Antibody mutations at the surface of DsrC

The target is DsrC, a sulfur relay protein from Polaribacter. Its binding site is a mostly helical surface where tryptophans and small polar residues lie among several acidic side chains. The binder is an antibody Fv.

Target sequence: MKEQLQKTDELTIQLNDEGYLTNFEQWTIEVGELIAEKHDIELTATHWDILSWIQEQFKAKKELTLEGIIETGIATTKDLEELFTKKPLKISTKIAGIPMPKNRL

Starting Fv: VH: EVQLVQSGAEVKKPGSSVKVSCKASGGTISIYIISWVRQAPGQGLEWMGGIWAVFGLTNYAQKFQGRVTITADESTSTAYMELSSLRSEDTAVYYCARYRFTSYDDGPSWGQGTLVTVSS VL: NFMLTQPHSVSESPGKTVTISCTRSSGSIGKSDVYWYQQRPGSAPTTVIYRNSERPSGVPDRFSGSIDSSSNSASLTISGLKTEDEADYYCQSFDYRSLYGVFGGGTKLTVL

Computed backbone of the complex, before any changes:
Amino acid sequence: MKEQLQKTDELTIQLNDEGYLTNFEQWTIEVGELIAEKHDIELTATHWDILSWIQEQFKAKKELTLEGIIETGIATTKDLEELFTKKPLKISTKIAGIPMPKNRL
Amino acid sequence: EVQLVQSGAEVKKPGSSVKVSCKASGGTISIYIISWVRQAPGQGLEWMGGIWAVFGLTNYAQKFQGRVTITADESTSTAYMELSSLRSEDTAVYYCARYRFTSYDDGPSWGQGTLVTVSS
Amino acid sequence: NFMLTQPHSVSESPGKTVTISCTRSSGSIGKSDVYWYQQRPGSAPTTVIYRNSERPSGVPDRFSGSIDSSSNSASLTISGLKTEDEADYYCQSFDYRSLYGVFGGGTKLTVL
Repeated sequence: MKEQLQKTDELTIQLNDEGYLTNFEQWTIEVGELIAEKHDIELTATHWDILSWIQEQFKAKKELTLEGIIETGIATTKDLEELFTKKPLKISTKIAGIPMPKNRL
Repeated sequence: EVQLVQSGAEVKKPGSSVKVSCKASGGTISIYIISWVRQAPGQGLEWMGGIWAVFGLTNYAQKFQGRVTITADESTSTAYMELSSLRSEDTAVYYCARYRFTSYDDGPSWGQGTLVTVSS
Repeated sequence: NFMLTQPHSVSESPGKTVTISCTRSSGSIGKSDVYWYQQRPGSAPTTVIYRNSERPSGVPDRFSGSIDSSSNSASLTISGLKTEDEADYYCQSFDYRSLYGVFGGGTKLTVL
């Protein structure tokens, strides 16, 4: 990755009516921050650790569940709710730019 | 708990390249930030660059831009740093460090270091 | 695009307390996380403080880290000094967005 990814021009983000990014290939750190800002979340290093796991699971075509995040030991349920508010799987997947998990949010 | 094991010492001539490896013995590598840091004899720690492979991100200190390439191979849990157009001033110990950010994190883990000597 | 300034050296007697400062030249010290590393000659650095004030397992609680917004600095405090604490100490400001891990110049701690 070259430094240009962090110097993108002001880009029009295309979200669907439910607030999800319409194309994962549009996603950048800056896009994730813009989505988080819409939810009044300032992303910290801890947020990014969780988001990186979520993106890895998505790229590996693995199911994303709240139970799966907790089983990794990355964060507890309380940590996730403090980081991503009351619907942490829904909000974290939006910020990570991946589709809503198929089974539950 | 995770160990970062680096490749062995190297002696290089000016103008050549070196590629140092950093293998994580008990975990994945792509979801963590891997930083490369060097230390010339008698000097302090100097950040060279880093990679966050899951997000496709790399960045380099301006001093090394154009000479350093950092990559990661998840299938072998190994990160690499390649420094080209070597000069005597590049003689240093090269370290990798792995960052993890959770409430269960225990801080960055450091590799043992790789001495690269550049001499004519 | 900033520097972290540490004192070149500090010294203190066994059993006493020392504080090593790390002052950021521009932008807020609180904008990123501060890390502290101990390094003895011939050895790799080891982490003694991460994310401003957290201690890794095995690091004694006499090591503590803090942030002071008013002086735009971080501090490593070592109480109950032991001769084994004699080492070089580095602060680092880490910005996850750029992956930049800017280091301070290092402080040589002598325990007399």

Binder residues carry the prefix H: for the heavy chain or L: for the light chain, and target residues have no prefix. Numbering is sequential along each chain. All structures here are modelled, and each effect on binding is a computed judgment of the interface rather than a measurement.

In the starting model, H:I31 of CDR-H1 and H:W52, H:V54 and H:F55 of CDR-H2 lie along the target helix from W48 to K59. CDR-H3 reaches A45, D49, I74, T76 and D79, while CDR-L3 meets W48 and E33. Each variant is built on the best design so far, called the reference, and compared with it.

1. The first variant combines Y to R at position H:104 in CDR-H3 with R to Y at position L:97 and S to R at position L:98 in CDR-L3. It is predicted to weaken binding. In the reference, H:Y104 rests against T76, L:R97 forms a salt bridge with E33, and L:S98 has no lasting contact. The variant cannot be placed reliably, so its contacts are unknown. Losing the salt bridge is a plausible cost, but the three mutations cannot be judged separately. The starting design remains the reference.

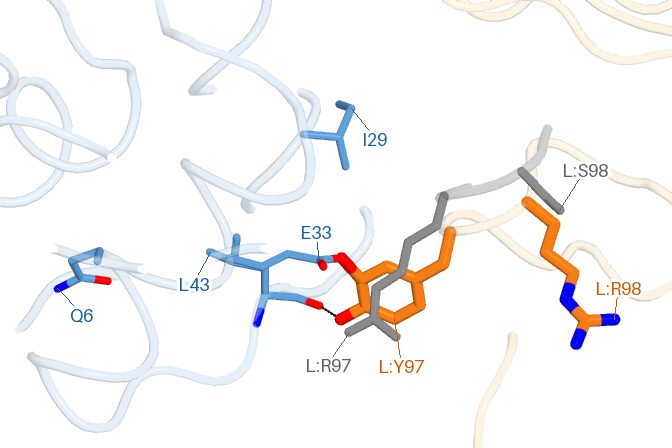
R to Y at L:97 and S to R at L:98 near Q6, I29, E33 and L43, with old side chains gray, new ones orange and target residues blue. Dashes in these pictures mark polar contacts in a single prediction; the discussion ignores those that don't recur across predictions.

2. D to K at position H:106, in CDR-H3, is predicted to strengthen binding. Neither side chain touches the target consistently, so direct contacts do not explain the result. One possibility is that exchanging a negative charge for a positive one suits this acidic surface even at a distance. The variant becomes the reference.

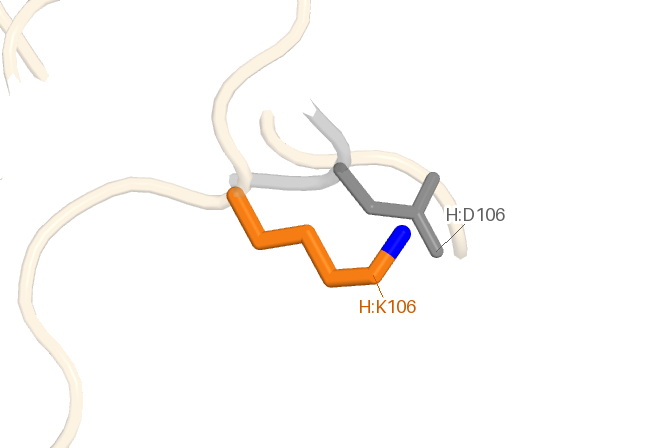
D to K at H:106, with no target residue close enough to draw.

3. For S to L at position H:103, also in CDR-H3, the predicted effect is neutral. The serine, which hydrogen-bonds to D79 in the starting model, has no regular partner in the current reference. Leucine reaches T46 and D79, and H:W52 gains contact with S52. Meanwhile, the backbone hydrogen bond of H:F101 moves from D49 to T46, and L:Y96 loses its hydrogen bond to W48. These changes may cancel out, and the mutation is not kept.

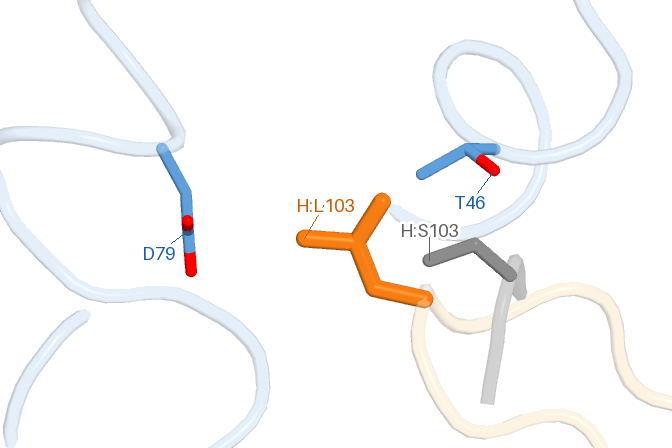
S to L at H:103, beside T46 and D79.

4. I to N at position H:31, in CDR-H1, leaves predicted binding about the same. Both residues lie against S52 and E56 and make a backbone hydrogen bond to S52, and H:W52 again picks up S52. Since a polar amide can stand in for isoleucine, this position does not seem to need a hydrophobic side chain. The reference keeps isoleucine.

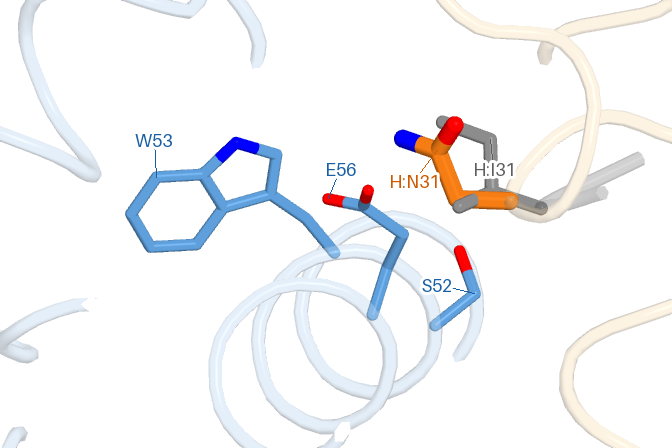
I to N at H:31, with S52, W53 and E56.

5. L to V at position H:57, in CDR-H2, is computed to make little difference. Valine is one carbon smaller but touches I29 just as leucine does. Either aliphatic side chain appears sufficient for this hydrophobic contact, and the reference is unchanged.

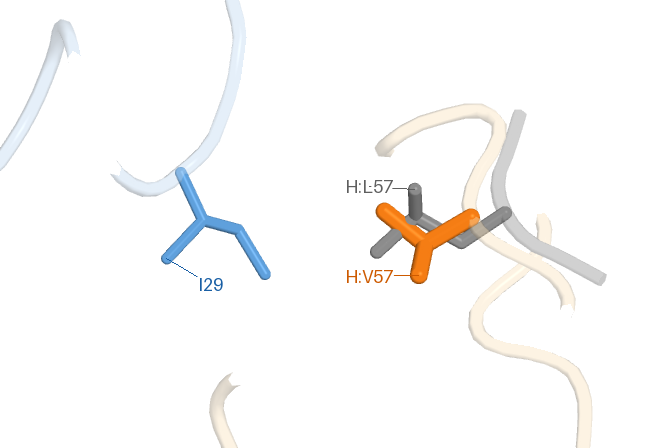
L to V at H:57, next to I29.

6. This variant carries F to N at position H:55 and G to T at position H:56 in CDR-H2, plus R to K at position L:97. The result is a large predicted loss. In the reference, the H:F55 ring nestles among W27, W48, S52 and Q55, H:G56 has no stable contact, and L:R97 pairs with E33. The variant yields no trustworthy model of the complex. Asparagine probably cannot replace a ring between tryptophans, threonine may strain a loop shaped around glycine, and lysine may pair differently with E33. Any of these could contribute, and all three are dropped.

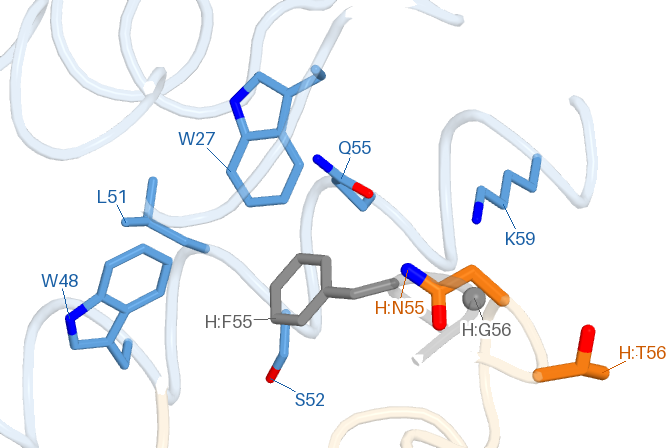
F to N at H:55 and G to T at H:56, laid onto the earlier design's pose with W27, W48, L51, S52, Q55 and K59.

7. V to T at position H:54 and T to I at position H:58, in CDR-H2, come with Y to L at position H:99 in CDR-H3. Together they bring no clear predicted change. H:V54 touches S52, Q55 and E56, whereas the similarly shaped threonine leans on S52 and hydrogen-bonds to E56. Both make a backbone hydrogen bond to K59. H:S30 loses its own bond to E56, so the glutamate in effect changes partners. Positions H:58 and H:99 have no persistent contacts before or after, while H:W52 gains S52 and H:Y104 gains I74. The reference stands.

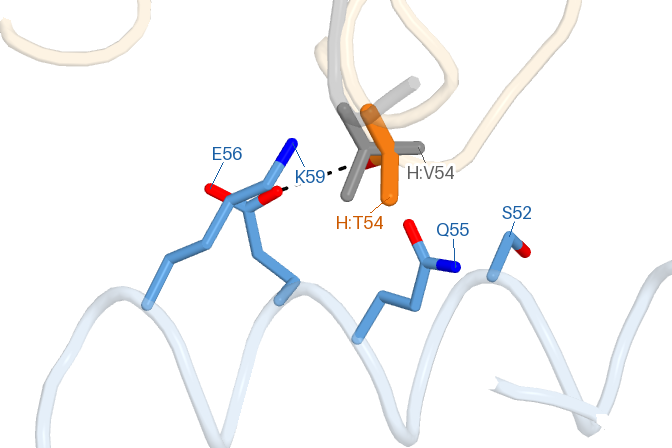
V to T at H:54, with S52, Q55, E56 and K59.

8. F to Y at position H:101, in CDR-H3, is predicted neither to stabilize nor to destabilize the complex. Tyrosine stays against D49 but gives up phenylalanine's contact with A45 and its backbone hydrogen bond to D49. Elsewhere, H:W52 gains S52 and L:Y96 loses its hydrogen bond to W48. The added hydroxyl finds no bonding partner on the target, and the mutation is set aside.

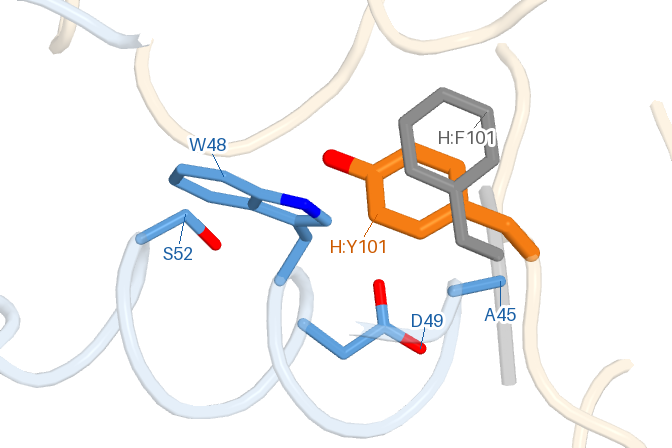
F to Y at H:101, with A45, W48, D49 and S52.

9. S to T at position H:103 is computed to be neutral. Neither residue engages the target steadily, and L:R97 loses its packing against E33 at no apparent cost. With serine, leucine and threonine faring alike, this side chain seems to matter little. Serine stays.

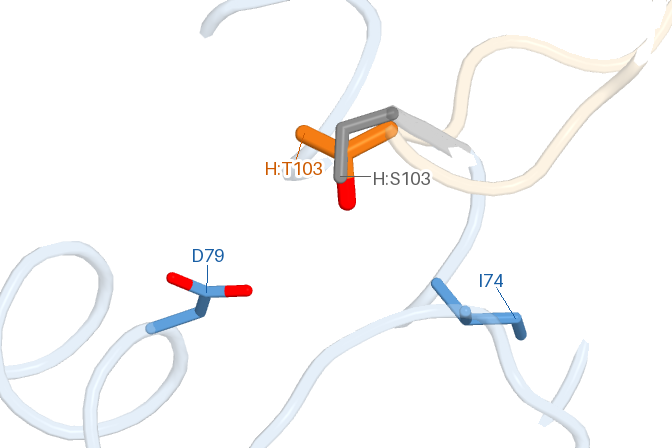
S to T at H:103 near I74 and D79, with the old binder laid onto the new pose.

10. I to N at position H:31 is now paired with Y to V at position L:96 in CDR-L3. The predicted effect is positive. H:N31 retains the contacts of isoleucine and adds a hydrogen bond to E56, and H:W52 gains S52. Valine at L:96 cannot make tyrosine's hydrogen bond to W48, but it fits against both W48 and A45. Because the H:31 mutation alone is neutral in variant 4, the gain probably depends on valine, by itself or together with asparagine. A compact nonpolar group may suit this patch better than a bulky ring. Both mutations enter the reference.

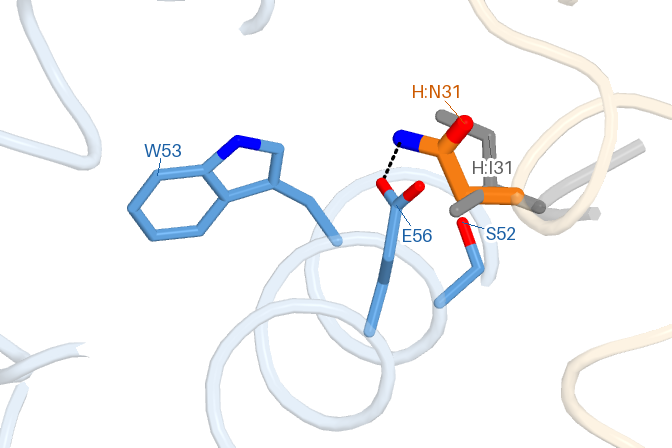
I to N at H:31, beside S52, W53 and E56.

11. W to L at position H:52 in CDR-H2 is combined with F to K at position H:101 and T to M at position H:102 in CDR-H3. The set is predicted to destabilize the complex severely. In the reference, H:W52 covers W48 and S52, H:F101 touches A45, and H:T102 meets D49 and I74. Both CDR-H3 residues also make backbone hydrogen bonds to D49. The variant's position on the target is too uncertain to assign contacts. Removing two aromatic rings while lengthening a neighbor may spoil the fit, though no single mutation can be blamed. None is retained.

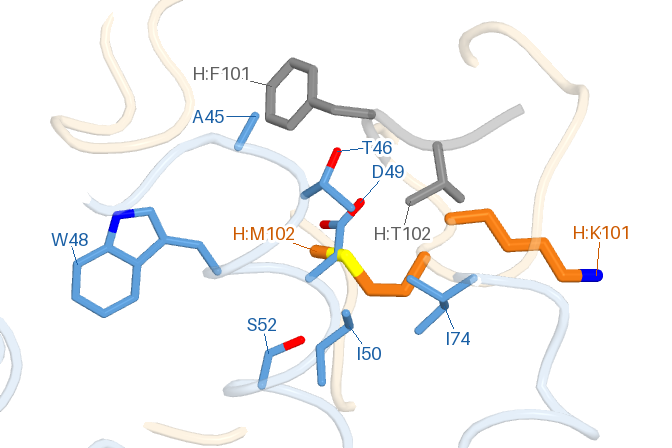
F to K at H:101 and T to M at H:102, laid onto the earlier design's pose with A45, T46, W48, D49, I50, S52 and I74.

12. N to L at position H:31 is computed to be unfavorable. Leucine still touches S52 and E56 and also reaches W53, but it loses both the hydrogen bond to E56 and the backbone hydrogen bond to S52. Hydrophobicity alone is an unlikely cause, since isoleucine matches asparagine in variant 4. Both of those preserve the backbone bond, which suggests that leucine's shape shifts the loop out of position. The reference keeps asparagine.

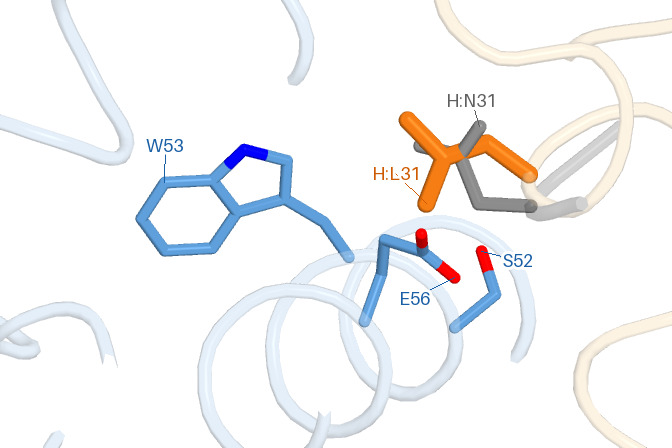
N to L at H:31, with S52, W53 and E56.

13. This variant alters all three heavy-chain loops, with N to I at position H:31, V to T at position H:54 and Y to P at position H:104. It gives a predicted gain. Isoleucine keeps the backbone bond to S52 and still touches E56, although H:31 and H:S30 both stop hydrogen-bonding to that glutamate. H:T54 gives up valine's contact with Q55, keeps the backbone bond to K59, and hydrogen-bonds to both S52 and E56. Proline loses tyrosine's contact with G73 and makes no steady one of its own, but may stiffen CDR-H3. Threonine also appears in the neutral variant 7, so credit belongs to the combination, which becomes the reference.

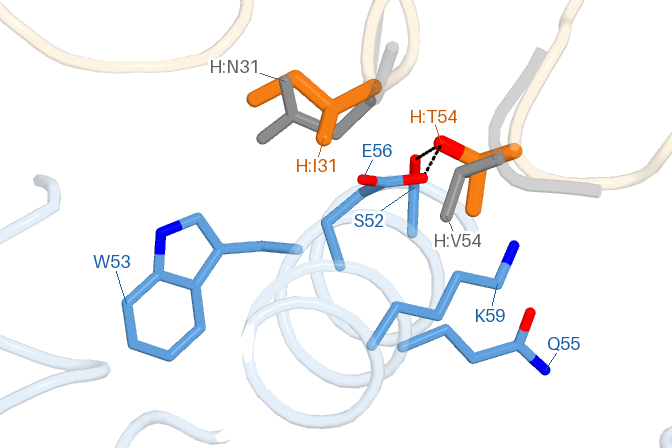
V to T at H:54 and N to I at H:31, with S52, W53, Q55, E56 and K59.

14. Y to F at position H:99 in CDR-H3 accompanies R to K at position L:51 in CDR-L2. The predicted effect is negative. In the reference, H:Y99 grazes D49 and L:R51 forms a salt bridge with it. Phenylalanine loses that light contact, and lysine hydrogen-bonds to T46 instead of pairing with D49. A new hydrogen bond from H:T102 to D49 and contact between H:T54 and Q55 apparently do not compensate. The lost salt bridge is a likely cause, although the two mutations are not tested separately. Both are discarded.

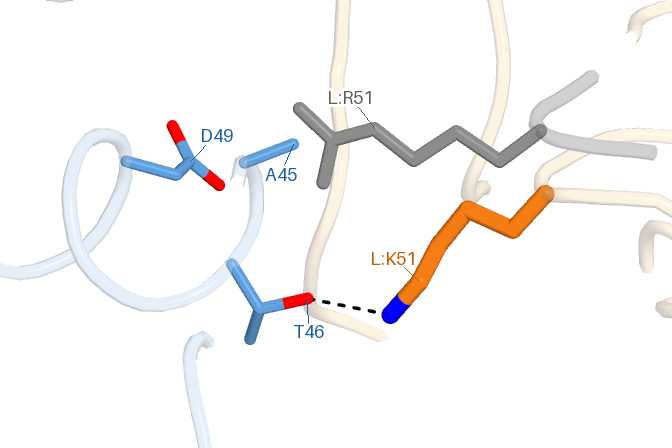
R to K at L:51, with A45, T46 and D49.

15. With F to H at position H:101, predicted binding is essentially unchanged. Phenylalanine lies against D49 and I74, whereas histidine sits by A45 and T46 and makes backbone hydrogen bonds to T46 and D49. Elsewhere, L:R97 loses a salt bridge with E30. The smaller, more polar ring seems to trade one set of contacts for a comparable one, and the reference keeps phenylalanine.

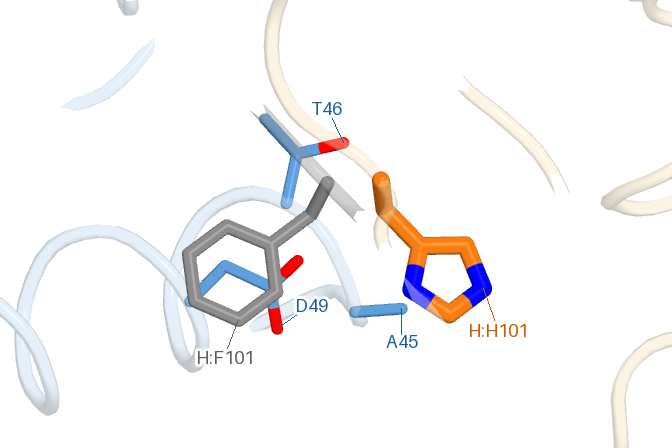
F to H at H:101 near A45, T46 and D49, with the old binder laid onto the new pose.

The best design overall is variant 13, which has a confidently modelled interface and is predicted to bind far better than the starting Fv. It carries V to T at position H:54, Y to P at position H:104, D to K at position H:106 and Y to V at position L:96. Position H:31 is back to its original isoleucine.

Final Fv: VH: EVQLVQSGAEVKKPGSSVKVSCKASGGTISIYIISWVRQAPGQGLEWMGGIWATFGLTNYAQKFQGRVTITADESTSTAYMELSSLRSEDTAVYYCARYRFTSPDKGPSWGQGTLVTVSS VL: NFMLTQPHSVSESPGKTVTISCTRSSGSIGKSDVYWYQQRPGSAPTTVIYRNSERPSGVPDRFSGSIDSSSNSASLTISGLKTEDEADYYCQSFDVRSLYGVFGGGTKLTVL

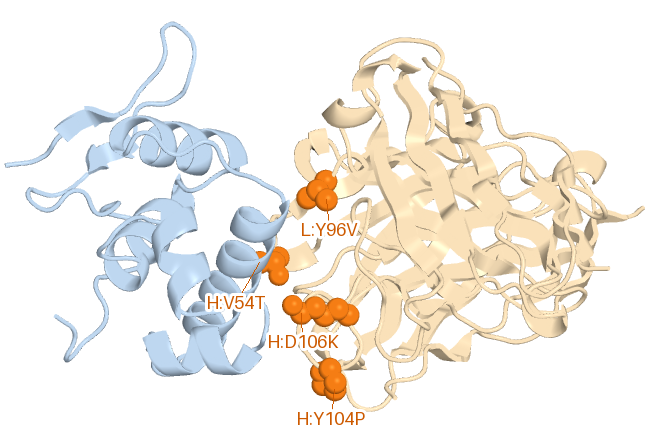
The whole final complex, with the target pale blue, the binder pale orange and the side chains that differ from the start as orange spheres.

Against this target, the predictions favor an aromatic core surrounded by hydrogen bonds and positive charge. H:W52 covers W48 and S52, and H:F55 sits among W27, I29, W48, L51, S52 and Q55. Beside them, the best design has a small hydroxyl-bearing residue at H:54 to bond with S52 and E56. Isoleucine or asparagine at H:31 preserves the backbone bond to S52, and modest aliphatic side chains suit H:57 by I29 and L:96 by A45.

The acidic residues are met by arginines, with L:R51 pairing with D49 and L:R97 with E30 and E33. Lysine is favored over aspartate at H:106, and in the final model it reaches the backbone of G73, while H:T102 and H:S103 engage the stretch from T72 to I74. Position H:101 accepts phenylalanine, tyrosine or histidine, and H:103 tolerates each side chain tried.

The predictions argue against leucine at H:31. They also disfavor combinations that remove the core aromatic rings or replace the arginines at L:51 and L:97, even with lysine, although that evidence comes only from variants with several mutations.